Mutating a minibinder against a Chloroflexota FHA domain protein

The target is an FHA domain-containing protein from Chloroflexota, possibly just one domain of it.

Target sequence: MSCCAFYIVRCKRIRHNNMAGKHFIEDSEMAVTQFHRPDFRQEQRITNSLENPGVPTILEFELPNGKIFSISTEREILIGRRARREDPEVSLDLESVNGREHGVSRCHAMVAVTKGKLTIQDLNSLNHSLLNGQRLIPMKRYTLRDGDVLTVGMLSMQVRYVL

Starting binder, 87 residues: NFIALLERFEELAKNEEQFLFYQRLLEYIDNKMEEYGIDEAAISEEAIDQFIEILKTEEMQEKIENPEIEKEVKQELFEKLLKIILQ

The site on the target spans an N-terminal stretch around Ala5, a basic cluster of Arg81, Arg84, Arg100 and Arg106, and a loop carrying Asn124 and Leu126. The binder's second helix supplies most contacts, and its first helix meets the N-terminal stretch. All structures and outcomes here are computed, with no experiment behind them.

1. Phe19Leu is the better predicted binder when set against the starting design, and becomes the current lead. Neither side chain at this second-helix position makes steady target contact, so the effect is presumably indirect. Elsewhere, binder Glu40 gains a hydrogen bond to the target's Ser2 backbone, while binder Glu27 loses one to the Arg106 backbone.

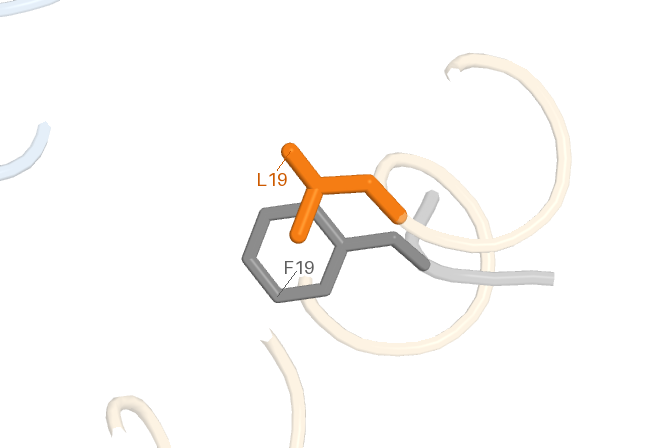
Phe19Leu, with no target residue near enough to draw; close-ups show old side chains in gray, new ones in orange and target residues in blue. The close-ups each come from a single predicted structure, whose polar contacts are dashed; the discussion ignores those that don't recur across predictions.

2. Glu34Gln is a large predicted loss for binding. In the second helix, Glu34 forms salt bridges with target Arg84, Arg100 and Arg106; the mutant has no reliable pose. Glutamine keeps the size but removes the charge, which suggests that charge is what counts here.

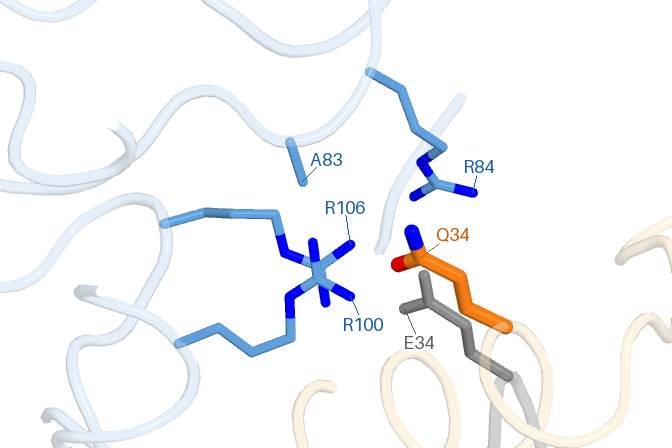
Glu34Gln with target Arg84, Arg100 and Arg106.

3. Under Leu20Gln, predicted binding is far worse. Leu20, also in the second helix, rests against target Asn124 and hydrogen-bonds to it through the backbone. The mutant cannot be placed with confidence. Glutamine has the same backbone, so the lost nonpolar surface is the likely cause.

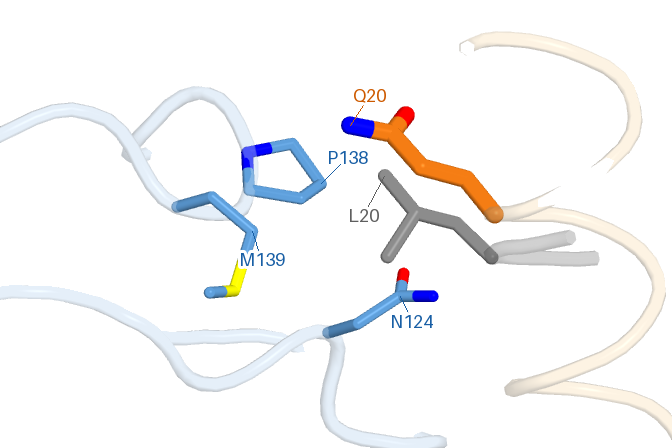
Leu20Gln with target Asn124, Pro138 and Met139.

4. Of the current lead and Glu35Gln, the lead is by far the better predicted binder. Both side chains only graze target Arg100 from the second helix, and binder Glu40 loses a hydrogen bond to the target's Cys3 backbone. These contacts explain little, though longer-range attraction to the arginines may matter.

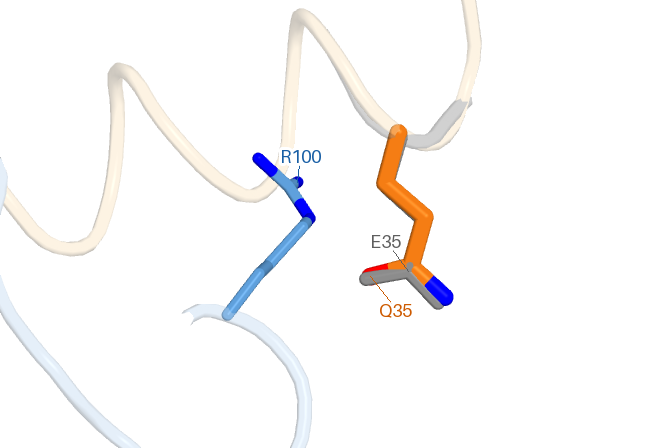
Glu35Gln with target Arg100, the old binder overlaid on the new pose.

5. Ile3Glu, Tyr28Phe and Glu79Asp together are roughly binding-neutral in the model, and are not kept. In the first helix, position 3 trades packing against target Ala5 and Phe6 for glancing contact with Ala5 and Val9. Phe28 sits against target Leu126, which tyrosine only brushed, and position 79 stays off the interface. Losses and gains may cancel.

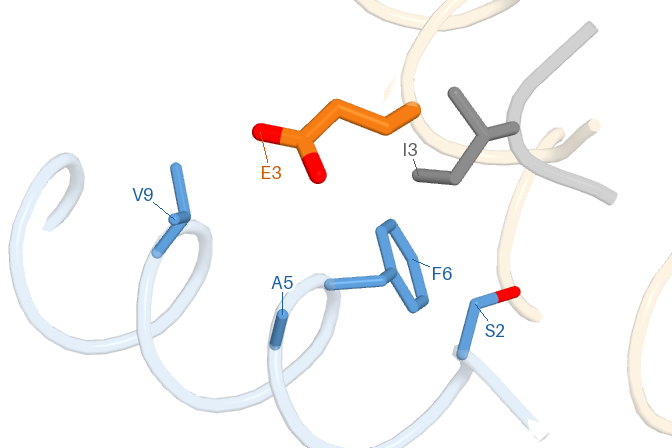
Ile3Glu with target Ala5, Phe6 and Val9.

6. Under Glu10Lys, Asn31His and Glu35Lys, predicted binding is far worse. In the lead, Glu10 pairs with target Arg13, Asn31 makes a backbone hydrogen bond to Arg100, and Glu35 lies near Arg100. No dependable pose remains. Reversing two charges beside arginines plausibly causes repulsion, but the mutations cannot be judged separately.

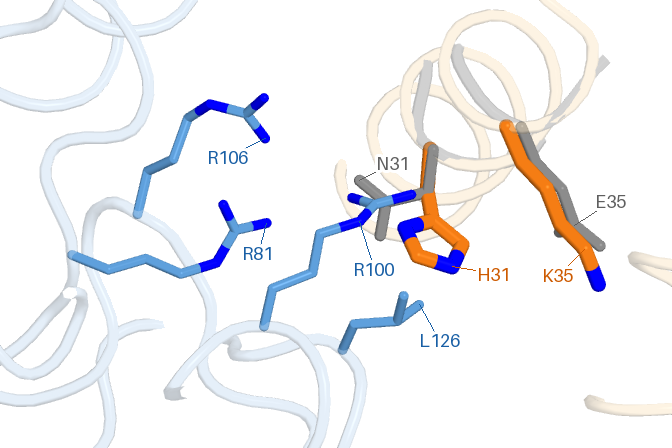
Asn31His and Glu35Lys overlaid on the earlier pose, with target Arg81, Arg100 and Arg106.

7. Between the current lead and the Ile3Leu, Leu20Tyr, Arg24Val mutant, the prediction strongly favors the lead. Ile3 lies against target Ala5 and Phe6, while Leu20 and Arg24 both hold Asn124. The mutant's placement is uncertain. Valine cannot supply arginine's side-chain hydrogen bond, but any of the three could be responsible.

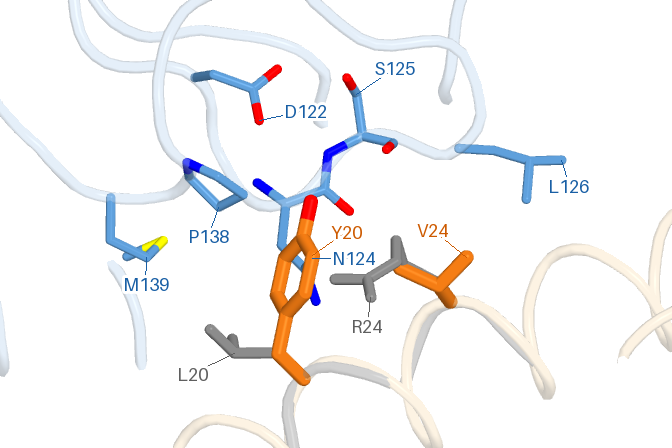
Leu20Tyr and Arg24Val overlaid on the earlier pose, with target Asn124, Ser125, Pro138 and Met139.

8. Glu34Arg is a heavy loss for predicted binding. A positive charge replaces the acid that bridges target Arg84, Arg100 and Arg106, and no convincing pose emerges. Like the glutamine mutant, this points to a need for negative charge.

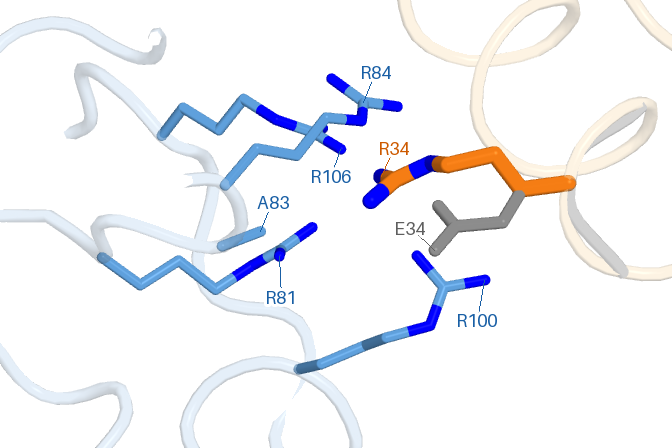
Glu34Arg overlaid on the earlier pose, with target Arg84, Arg100 and Arg106.

9. Under Asn1Tyr, modelled binding is far worse. Asn1, at the binder's loop-like tip, lies against target Ser2, and the mutant has no trustworthy pose. The ring may be too bulky, but so small a contact hardly explains the result.

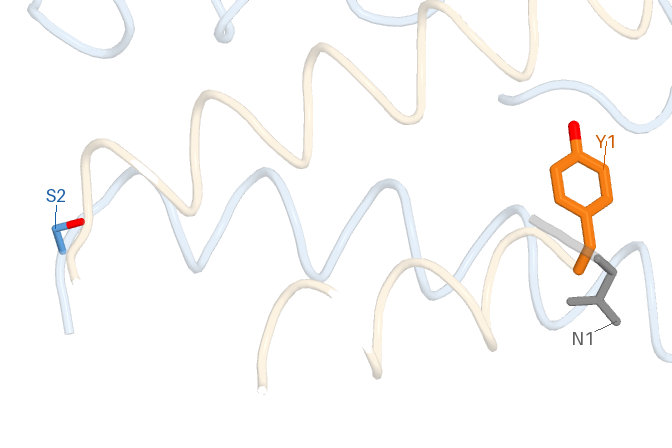
Asn1Tyr with target Ser2.

10. Of the current lead and Leu20Phe, the mutant is the better predicted binder and takes over. Phenylalanine keeps both contacts with target Asn124 and extends to Pro138 and Met139, while binder Arg24 now also meets Ser125. The ring appears to cover a nonpolar patch that leucine falls short of and polar glutamine suits poorly.

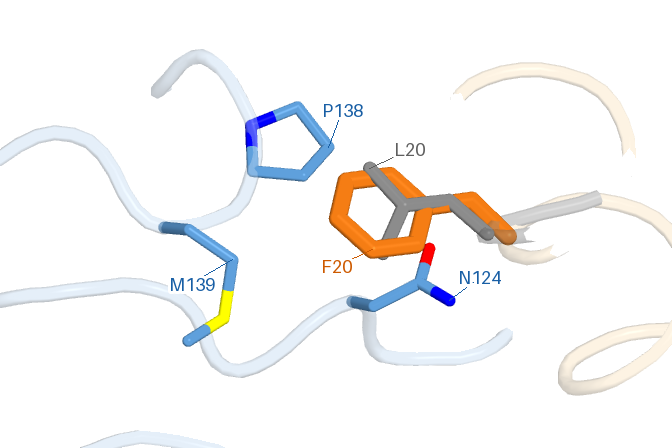
Leu20Phe with target Asn124, Pro138 and Met139.

11. Glu35Asp is a predicted gain for binding and is carried forward. Where glutamate only grazed target Arg100, aspartate forms a salt bridge, and binder Glu27 regains its hydrogen bond to the Arg106 backbone. The shorter side chain seems to position the same charge better.

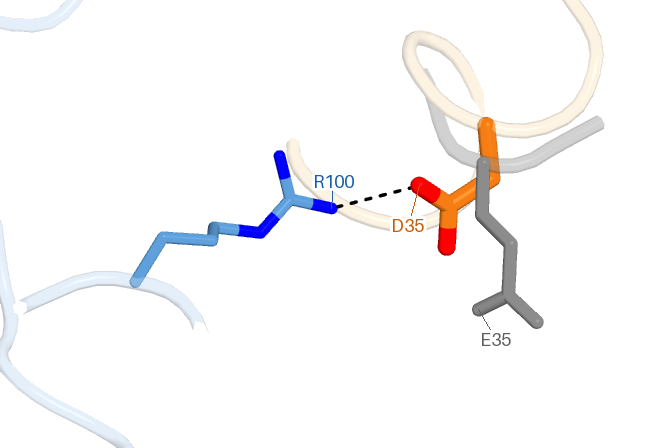
Glu35Asp with target Arg100.

12. Under Leu6Phe, predicted binding is essentially unaffected, and the current lead stays. Leucine and phenylalanine at this first-helix position both lie against the target's Phe6, so the ring finds no new partner. Binder Glu40 loses contact with target Cys3.

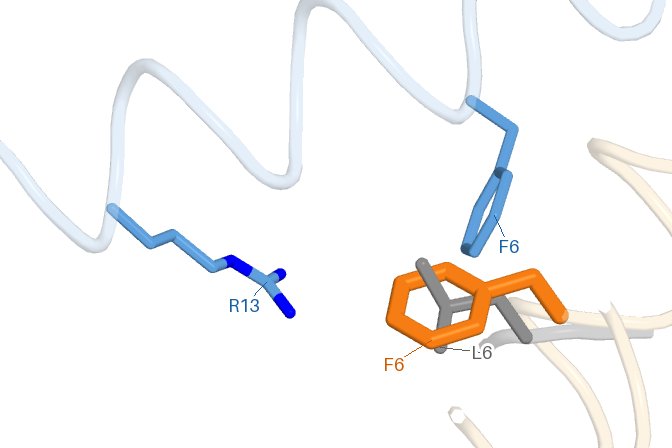
Leu6Phe with target Phe6 and Arg13.

13. Of the current lead and the Phe2Leu, Ile3Glu, Leu6Phe mutant, the mutant is the better predicted binder, and all three mutations are kept. The pose shifts: position 2 leaves target Cys3, position 3 moves from Ala5 and Phe6 to skim Ile8 and Lys12, and position 6 switches from target Phe6 to Ala5. Binder Asp30 gains packing against Arg106, while Glu40 releases Ser2. The benefit may lie in reseating the binder, and no single mutation can be credited.

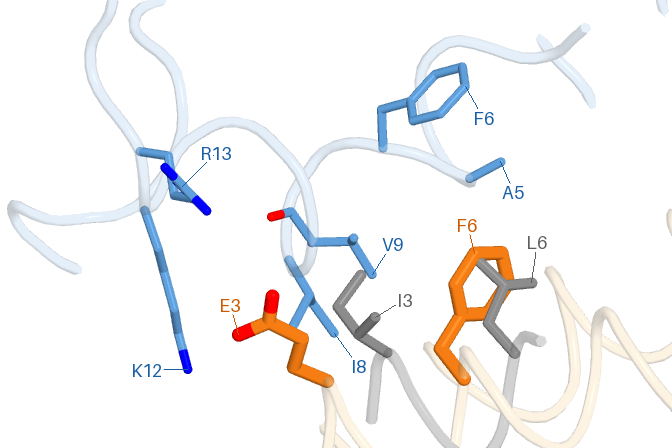
Ile3Glu and Leu6Phe with target Ala5, Phe6, Ile8 and Lys12.

14. Leu26Tyr, Glu27Asp and Asp30Ala together are a large predicted loss for binding. In the lead's second helix, Leu26 meets target Ile8, Glu27 engages Tyr7, Ser105 and Arg106, and Asp30 bonds to Tyr7, Arg84 and Arg106. The mutant yields no credible pose. Shortening one acid and removing another probably breaks this network, though tyrosine's bulk may contribute.

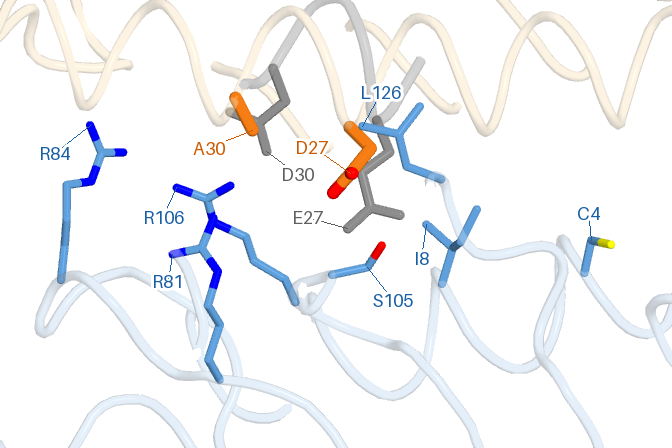
Glu27Asp and Asp30Ala with target Arg84, Ser105 and Arg106.

15. Under Glu34Phe, predicted binding is far worse. By now Glu34 only brushes target Arg106. Phenylalanine settles against Arg84, but the pose shifts, costing binder Glu27 its salt bridge and hydrogen bond to Arg106, and Asp30 its bond to Tyr7. The acid seems to support the surrounding network even with little direct contact.

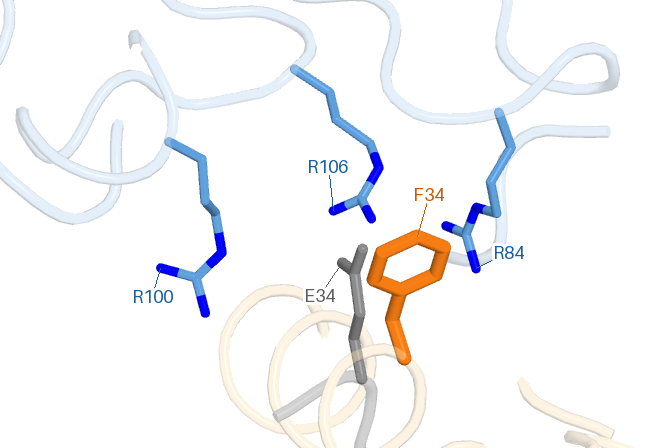
Glu34Phe with target Arg84, Arg100 and Arg106.

16. Of the current lead and Arg24Ser, the lead is much the better predicted binder. Arg24 hydrogen-bonds to target Asn124 and lies along Asn124, Ser125 and Leu126; the mutant has no well-defined pose. Serine, like valine earlier, is probably too short to span this loop.

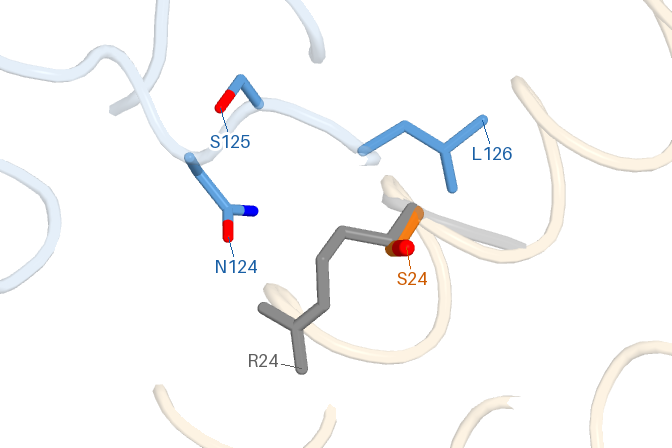
Arg24Ser overlaid on the earlier pose, with target Asn124, Ser125 and Leu126.

17. Leu2Pro, Phe6Leu and Leu26Val together are a large loss for predicted binding. In a shifted pose, Pro2 just reaches target Met1, position 6 returns from Ala5 to target Phe6, and position 26 loses Ile8. Binder Glu27 gains contact with Leu126 and Glu34 bridges to Arg81, but the hydrogen bonds from Glu27 to Ser105 and Asp30 to Tyr7 disappear. Smaller nonpolar side chains may unseat the binder, and proline may disturb its first helix.

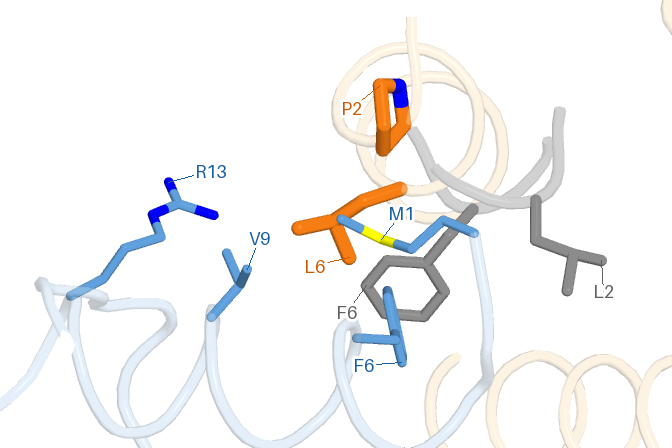
Phe6Leu and Leu2Pro with target Met1, Phe6 and Val9, the old binder overlaid on the new pose.

The best design overall is mutant 13, carrying Phe2Leu, Ile3Glu, Leu6Phe, Phe19Leu, Leu20Phe and Glu35Asp. It is predicted to bind far better than the start, with a confidently modelled interface.

Final sequence: NLEALFERFEELAKNEEQLFFYQRLLEYIDNKMEDYGIDEAAISEEAIDQFIEILKTEEMQEKIENPEIEKEVKQELFEKLLKIILQ

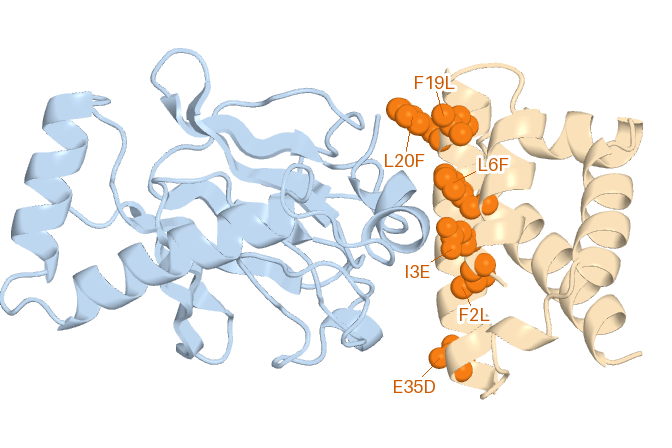
The final complex, with the target pale blue, the binder pale orange and side chains that differ from the start as orange spheres.

The predictions favor a helix that presents acids to the target's arginines. Binder Glu27 and Asp30 engage Arg106, with Asp30 also reaching Arg84, and the shorter acid at 35 pairs with Arg100. Glu34 is preferred to every replacement tried, and Asn31 adds hydrogen bonds to Arg81 and Arg106.

At the target's Asn124 loop, they favor phenylalanine at binder position 20, reaching Pro138 and Met139, and a long arginine at 24, alongside a hydrogen bond from Gln23 and contact between Lys74 and target Leu126. Binder Phe6 and Leu26 provide nonpolar cover for target Ala5 and Ile8, although their individual value is less certain.

The changes to avoid, by these predictions, are neutralizing or reversing the acids facing the arginines, putting polar glutamine at 20, shortening Arg24 and placing tyrosine at position 1. New contacts appear to be a poor trade when they cost the network around target Tyr7, Ser105 and Arg106.